# Designing a nanobody against excinuclease ABC subunit C

Our target was excinuclease ABC subunit C, represented by this sequence: MPIQKKWSDFTKYRVSQEDDYYGVYELANSNGDILYIGEGRVRSRLLSHFPQGSDPTPGVSYYRVEYTYSKDRSVSRQNALLAEYKRRHGKLPKYNQKSRS

Our starting nanobody, numbered sequentially along the chain, was: QVQLVESGGGSVQAGGSLRLSCAASGKTFIIETMGWFRQAPGKEREGVAALVTRGGSTYYADSVKGRFTVSLDNAKNTVYLQMNSLKPEDTALYYCAASKLWMDDPLDEKYFNYWGQGTQVTVSA

This is the structural model for those sequences.
Amino acid sequence: MPIQKKWSDFTKYRVSQEDDYYGVYELANSNGDILYIGEGRVRSRLLSHFPQGSDPTPGVSYYRVEYTYSKDRSVSRQNALLAEYKRRHGKLPKYNQKSRS
Amino acid sequence: QVQLVESGGGSVQAGGSLRLSCAASGKTFIIETMGWFRQAPGKEREGVAALVTRGGSTYYADSVKGRFTVSLDNAKNTVYLQMNSLKPEDTALYYCAASKLWMDDPLDEKYFNYWGQGTQVTVSA
């Protein structure tokens, strides 16, 4: 099941209004294609994905969030989202694909 | 892919009414929002009305509230724009648009992935 929430514009203003509790989030490009599925403290993690952040992620236009209020639930929920995405698309989202070499 | 075809444009005197239609075809199940935009010559395209398919929430530009009504016939994959009390200022090329995004305030063209060719509405004084 994807996150069942409305998309928000990926701007520092909007992200600054989020809570910093544990949750999962999806990042999408301007066409609504999911680029990354993440977990963690939501506001901190979302801020890290801007170009000036510690984990910059090019091409993101929208995000959506589901709060879990628990690190363990965030990890489990992220894994479920990734598994569902892979089942439907045959591969992980673009920025969840990591080099292993 | 989604294809959109508008119809129902035309000429009318001020105070008159027109009903625009927009038939959607293709992968219509991915559509979360349908919208109407308009562009007068020499001006930027602006949002007129939108309808979110889940729950049926509607949104209108302030300039058309109370005069225009957007509605959806799910069985025909067709969105309508009923335009009453038309004014010369409503003269424009009207576009149907569709979005895969469920957004909170959808009257911004950047949210829309699919666009029709447009249908002309002309309102004479």

Nothing here was measured; every structure and every outcome is a computational prediction.

## Round 1: Gly55→Asp

Our calculations indicated that Gly55→Asp, in the binder's CDR2, favored complex formation. Neither residue made steady contact with the target, so the contacts did not explain the gain. Aspartate may have restrained a loop that glycine left flexible. This design became the incumbent, our best so far and the base for further mutations.

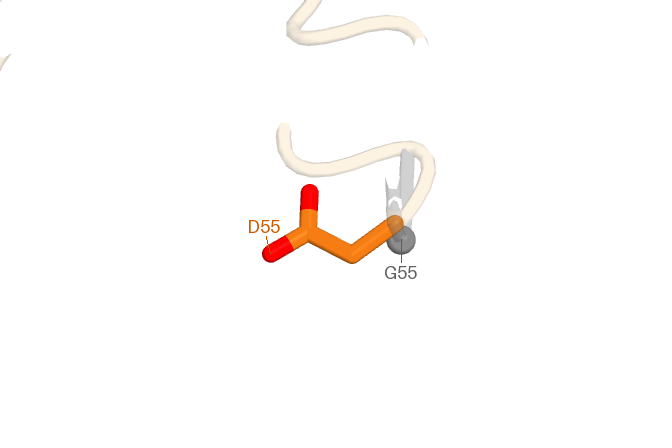
Gly55→Asp, with no target residue near enough to draw; close-ups show the old side chain in gray, the new in orange and target residues in blue. Here and below, any dashes link polar atoms that lie close in one sampled model; a bond that most other predictions lack is treated as absent in the text.

## Round 2: Arg54→Ser and Trp102→Gln

For Arg54→Ser in CDR2 together with Trp102→Gln in CDR3, the prediction was strongly unfavorable. Arg54 had only grazed the target's Gln4. Trp102 had rested against target Lys5 and Lys6, with its backbone hydrogen-bonded to that of target Trp7. The double mutant could not be placed reliably. Losing the large indole ring was a plausible cause, but we could not separate the two mutations, and we kept neither.

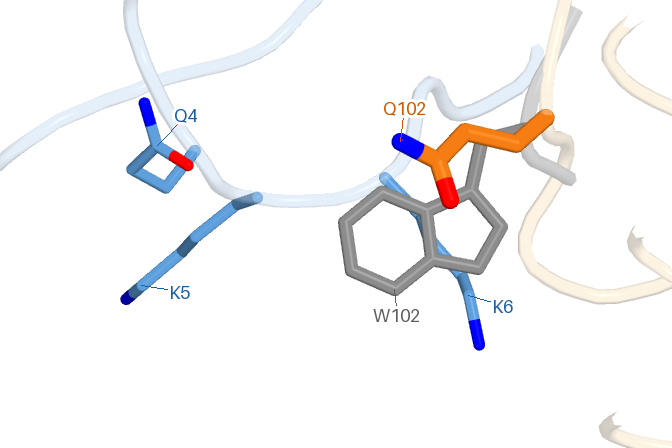
Trp102→Gln beside target Gln4, Lys5 and Lys6.

## Round 3: Leu101→Met

The predicted affinity of the Leu101→Met variant came out behind the incumbent's. In CDR3, leucine lay against the target's aromatic Trp7 and Tyr62. Methionine kept both and also reached target Gly32, so an added contact did not mean a better design. Perhaps the branched, less flexible leucine fitted those rings better. Leucine stayed.

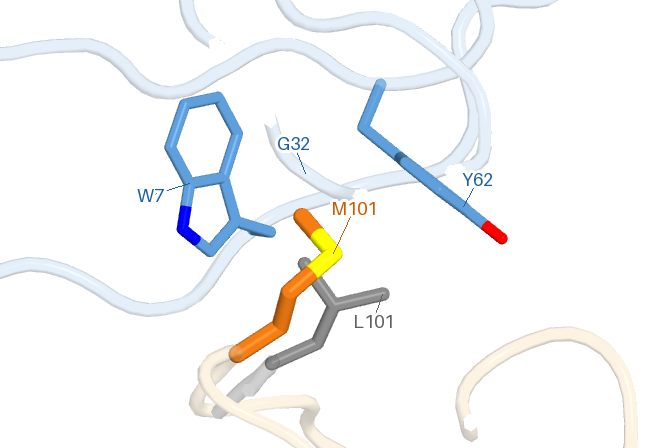
Leu101→Met with target Trp7, Gly32 and Tyr62.

## Round 4: Asp104→Tyr and Lys110→Arg

As a result of Asp104→Tyr and Lys110→Arg, both in CDR3, computed affinity fell sharply. Arginine preserved the salt bridge that Lys110 had made with the target's Asp9. Tyrosine, however, traded a salt bridge with target Lys6 for nonpolar contact with Lys6 and Trp7. That lost charge pair was the likelier culprit, though neither mutation was tried alone. We dropped both.

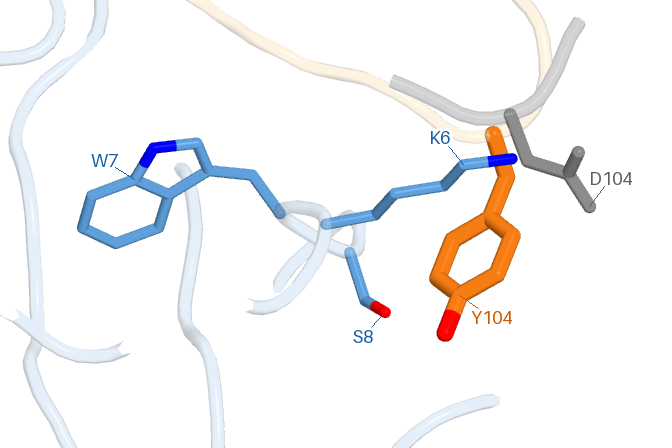
Asp104→Tyr near target Lys6, Trp7 and Ser8.

## Round 5: Trp102→Phe

If tested, Trp102→Phe would be expected to finish far behind the incumbent. Tryptophan had covered the target's Lys5 and Lys6, and with phenylalanine no dependable binding arrangement emerged. An aromatic ring alone was apparently not enough at this CDR3 position; the broader indole may be needed to span the lysines' hydrocarbon stems. We retained tryptophan.

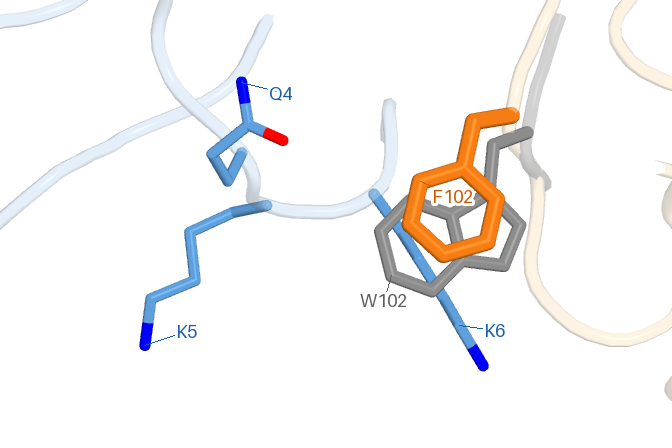
Trp102→Phe alongside target Gln4, Lys5 and Lys6.

## Round 6: Tyr111→Ser

Taken on its own, Tyr111→Ser appeared to strongly disfavor binding in the prediction. This CDR3 tyrosine had hydrogen-bonded to the target's Asp9 while leaning against both Asp9 and Tyr62. With serine, the binder's placement became uncertain. Serine still offers a hydroxyl, but presumably lacked the reach and the ring to do those jobs. The incumbent stood.

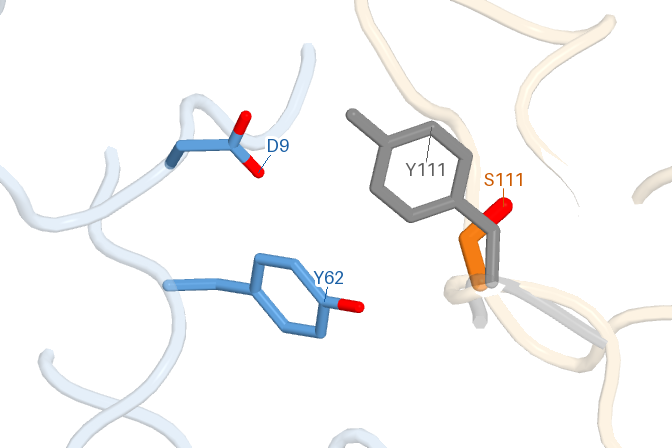
Tyr111→Ser with target Asp9 and Tyr62.

## Round 7: Trp102→Lys

Our calculations indicated that Trp102→Lys heavily disfavored complex formation. Lysine kept the backbone hydrogen bond to target Trp7 and the contact with Lys6, but lost Lys5.

The effects spread. The binder's Lys100 let go of target Asn31 and Asp33. Binder Asp104 gave up its salt bridge with Lys6, which paired with binder Asp55 instead, and hydrogen-bonded to target Trp7 and Ser8. We inferred that the backbone bond could not make up for the missing indole, and a positive charge beside the target's lysines probably did not help. Tryptophan remained.

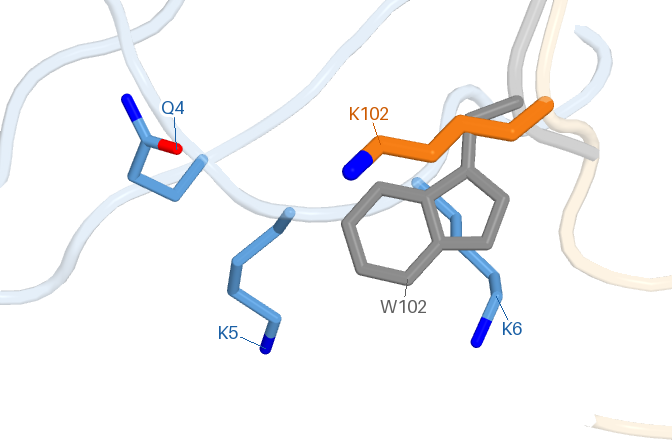
Trp102→Lys next to target Gln4, Lys5 and Lys6.

## Round 8: Arg54→Phe and Asp105→Asn

For Arg54→Phe in CDR2 with Asp105→Asn in CDR3, the prediction was favorable. Where arginine had merely brushed the target's Gln4, phenylalanine settled against Met1, Pro2 and Gln4. Position 105 had no lasting target contact before or after.

The binder also shifted on the target. In CDR1, Ile30 met target Pro2 and Arg88, and Glu32 gained a hydrogen bond to target Trp7. In CDR3, Lys100 lost its hydrogen bond to target Asn31, Met103 its contact with Ser8, and Lys110 its salt bridge with Asp9. A ring on the greasy methionine and proline made chemical sense, but the gain belonged to the pair of mutations. Both went into the new incumbent.

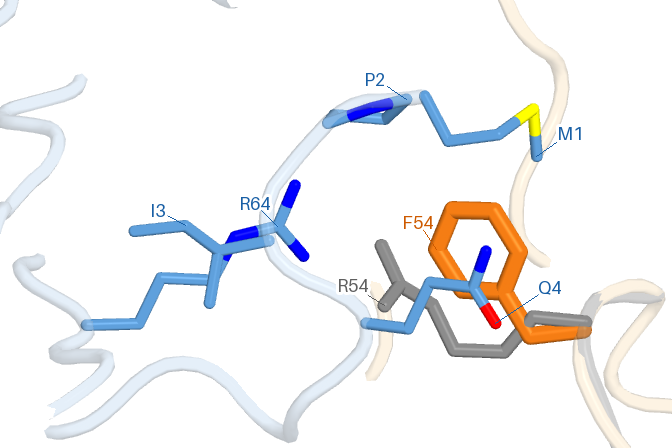
Arg54→Phe near target Met1, Pro2, Gln4 and Arg64, with the old binder laid onto the new pose.

## Round 9: Phe54→Gly

The predicted affinity of the Phe54→Gly variant came out far behind the incumbent's. Glycine left no side chain to cover the target's Met1, Pro2 and Gln4, and the complex could no longer be modelled with confidence. This suggested that the shifted arrangement relied on bulk here, although a looser CDR2 could also have contributed. We kept phenylalanine.

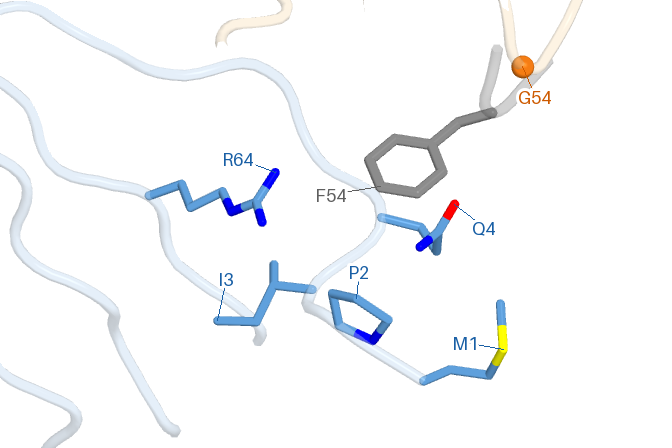
Phe54→Gly facing target Met1, Pro2, Gln4 and Arg64.

## Round 10: Leu101→Gln and Tyr111→Asn

With Leu101→Gln and Tyr111→Asn, both in CDR3, modelled affinity dropped steeply. Glutamine touched the same target residues as leucine now did, Trp7, Gly32 and Tyr62, but put a polar amide against their rings and backbone. Tyr111 by now only skimmed target Tyr62, and asparagine made no steady contact.

Elsewhere, binder Phe29 gained contact with target Arg88 and Lys100 regained its bond to Asn31, while Ile30 lost Pro2 and Arg88 and Phe54 lost Met1. We suspected the polar residue at 101, but either mutation could have been responsible. Neither was kept.

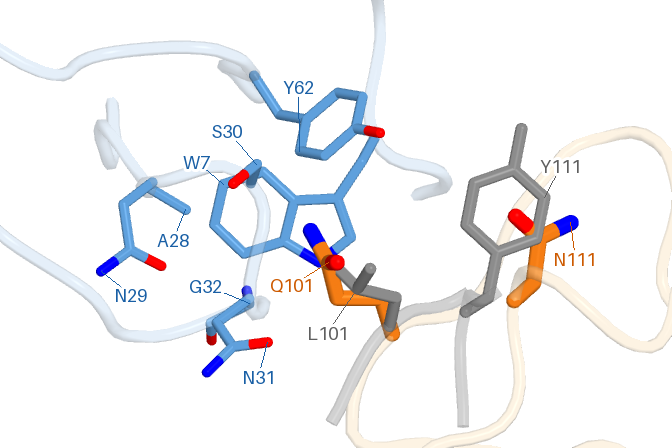
Leu101→Gln and Tyr111→Asn among target residues including Trp7, Asn31, Gly32 and Tyr62.

## Round 11: Asn113→His

If tested, Asn113→His would be expected to come out about level with the incumbent. This CDR3 asparagine hydrogen-bonded to the backbone of the target's Asn31. Histidine kept that bond and added some surface contact with the same residue. Both side chains can donate a hydrogen bond, which may be why they were interchangeable. With no clear gain, asparagine stayed.

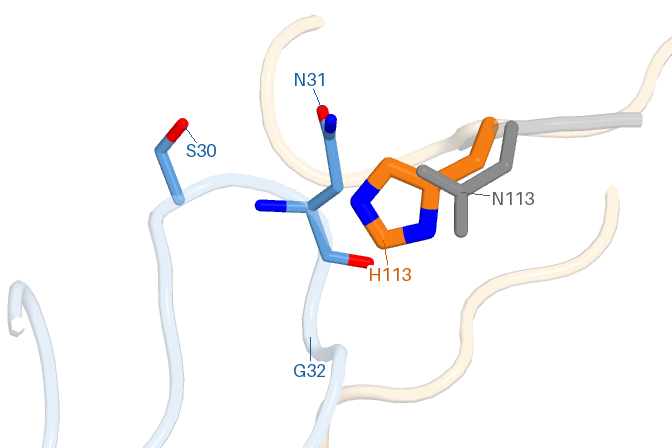
Asn113→His beside target Ser30, Asn31 and Gly32.

## Round 12: Phe29→Ile and Ile30→Tyr

Taken together, the CDR1 mutations Phe29→Ile and Ile30→Tyr appeared binding-neutral in the prediction. Phe29 had lightly touched the target's helical Arg88 and His89, and isoleucine grazed only Arg88. Tyr30 gave up isoleucine's contact with target Pro2, but lay against Arg88 and His89 and hydrogen-bonded to the Arg88 backbone. Binder Phe54 lost target Met1. Gains and losses may have cancelled, and the incumbent was unchanged.

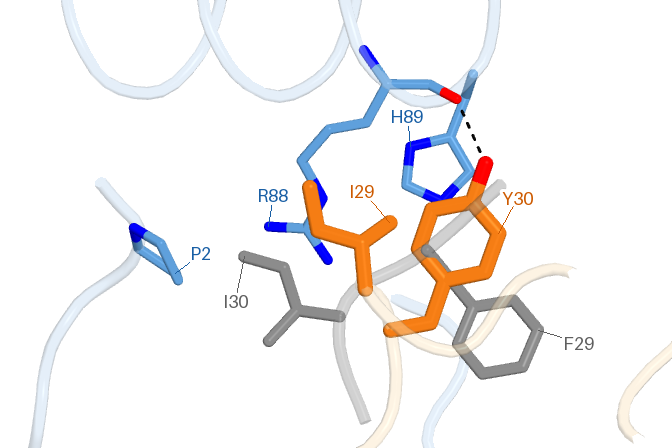
Phe29→Ile and Ile30→Tyr with target Pro2, Arg88 and His89.

## Round 13: Ile31→Leu

Our calculations indicated that Ile31→Leu, in CDR1, favored complex formation. Neither side chain held a contact with the target. Around it, binder Phe29 settled onto target Arg88, Ile30 left Pro2 and Arg88, and Lys100 recovered its hydrogen bond to the Asn31 backbone.

Leucine may have subtly reseated the loop. Yet those same contact changes had accompanied the steep loss in round 10, so they could not by themselves explain this gain. The leucine variant became the incumbent.

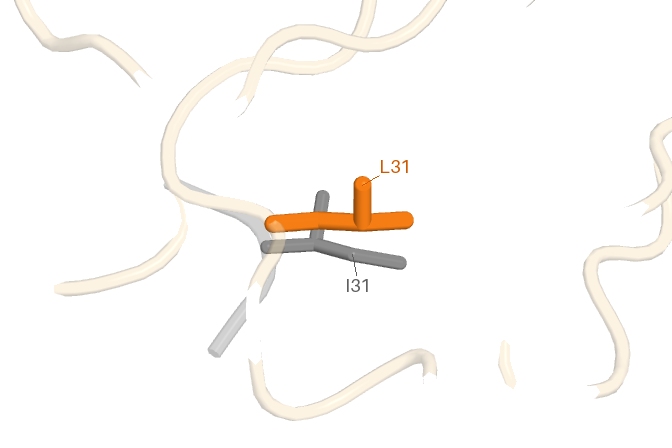
Ile31→Leu, with no target residue close enough to be drawn.

## Round 14: Phe54→Gln

For Phe54→Gln, the predicted effect on binding was unfavorable. Glutamine held on to the target's Gln4 but lost Met1 and Pro2. It cost less than glycine had, which suggested that a long polar side chain could do part of the job in CDR2, while the nonpolar patch was better served by a ring. Phenylalanine stayed.

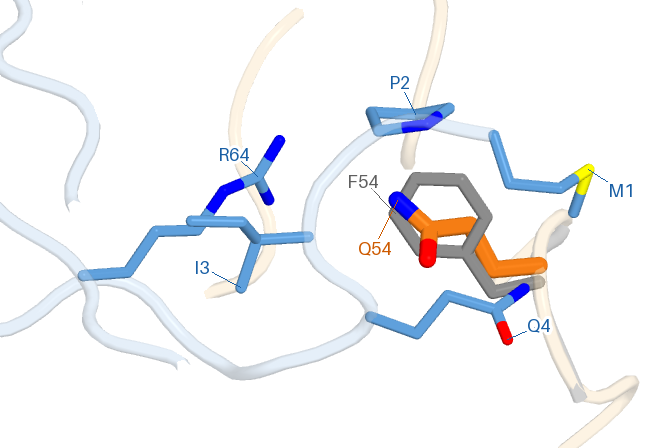
Phe54→Gln near target Met1, Pro2, Gln4 and Arg64.

## Round 15: Glu32→Asp

The computed affinity of the Glu32→Asp variant fell far short of the incumbent's. From CDR1, glutamate had made a hydrogen bond to the target's Trp7 and a salt bridge with Arg64. Aspartate carries the same charge and is just one methylene shorter, yet it yielded no trustworthy pose. Reach apparently mattered, and we retained glutamate.

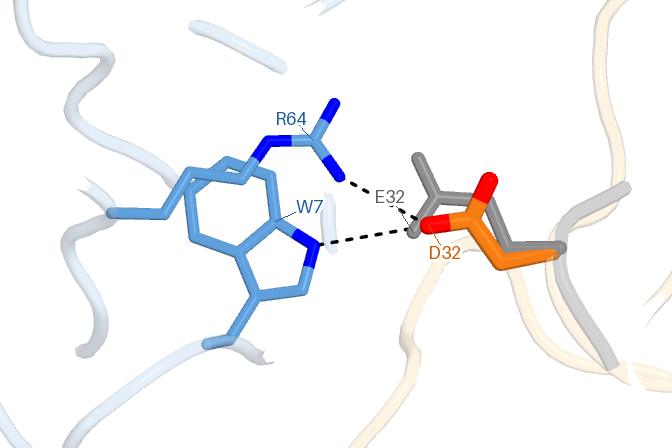
Glu32→Asp with target Trp7 and Arg64.

## Round 16: Asn113→Glu

As a result of Asn113→Glu, predicted affinity decreased. Glutamate still touched the target's Asn31 but lost the hydrogen bond to its backbone, and binder Lys100 lost its own bond to that residue. Unlike asparagine and histidine, a charged glutamate cannot donate a hydrogen bond, so this CDR3 position seemed to need a donor. We kept asparagine.

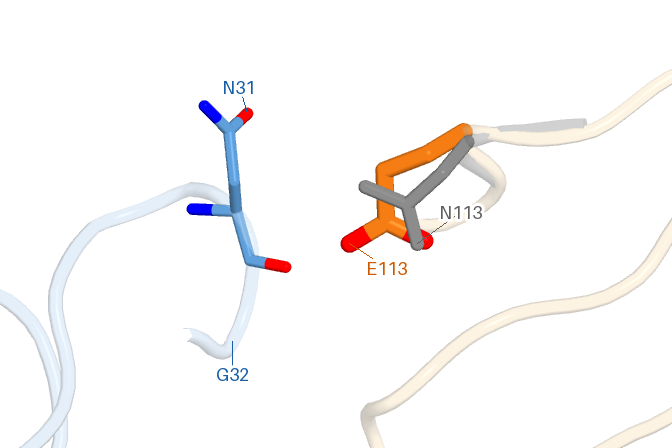
Asn113→Glu beside target Asn31 and Gly32.

## Round 17: Phe54→Ser

If tested, Phe54→Ser would be expected to trail the incumbent by a wide margin. Without the ring against the target's Met1, Pro2 and Gln4, the binder found no convincing placement. Serine thus behaved like glycine, whereas the longer arginine and glutamine had each allowed a pose. Size seemed to count at this position, and phenylalanine remained.

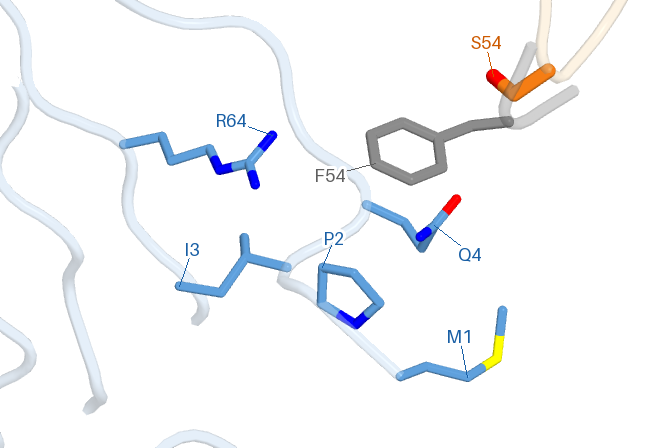
Phe54→Ser facing target Met1, Pro2, Gln4 and Arg64.

## The final design and what this target wants

The best design was the incumbent from round 13, carrying Ile31→Leu, Arg54→Phe, Gly55→Asp and Asp105→Asn. It was predicted to bind far better than the start, with a confidently modelled interface.

Its sequence was: QVQLVESGGGSVQAGGSLRLSCAASGKTFILETMGWFRQAPGKEREGVAALVTFDGSTYYADSVKGRFTVSLDNAKNTVYLQMNSLKPEDTALYYCAASKLWMDNPLDEKYFNYWGQGTQVTVSA

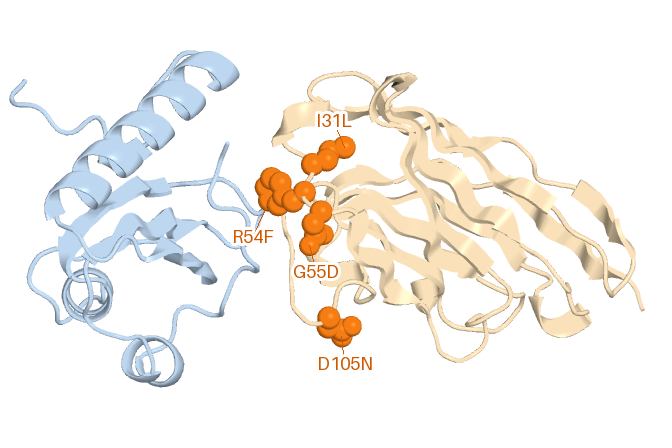
The final complex, with the target in pale blue, the binder in pale orange and the side chains that differ from the start as orange spheres.

So what did the predictions favor? In the binder's CDR3, they favored tryptophan at 102, spread across target Gln4, Lys5 and Lys6 and backbone-bonded to Trp7. Beside it, nonpolar Leu101 and Met103 covered target Trp7 and Tyr62. Complementary charges flanked this core, Lys100 with target Asp33 and Asp104 with target Lys6, though Lys100 and Met103 were never varied and Asp104 never alone. Position 113 did best with a hydrogen-bond donor for the target's Asn31 backbone.

In the other loops, the predictions favored a large nonpolar ring at 54, over target Met1, Pro2 and Gln4, and a full-length glutamate at 32, reaching target Trp7 and Arg64. Phe29 rested on target Arg88 and His89, an edge that seemed more forgiving. Leu31 and Asp55 helped without steady target contact.

The changes to avoid, by these predictions, were small or polar residues at 54, replacing Trp102, shortening Glu32, methionine at 101 and an acid at 113. Shrinking Tyr111 was also costly, at least before the binder shifted. Even substitutions that looked conservative could carry a large predicted cost when they gave up surface or reach.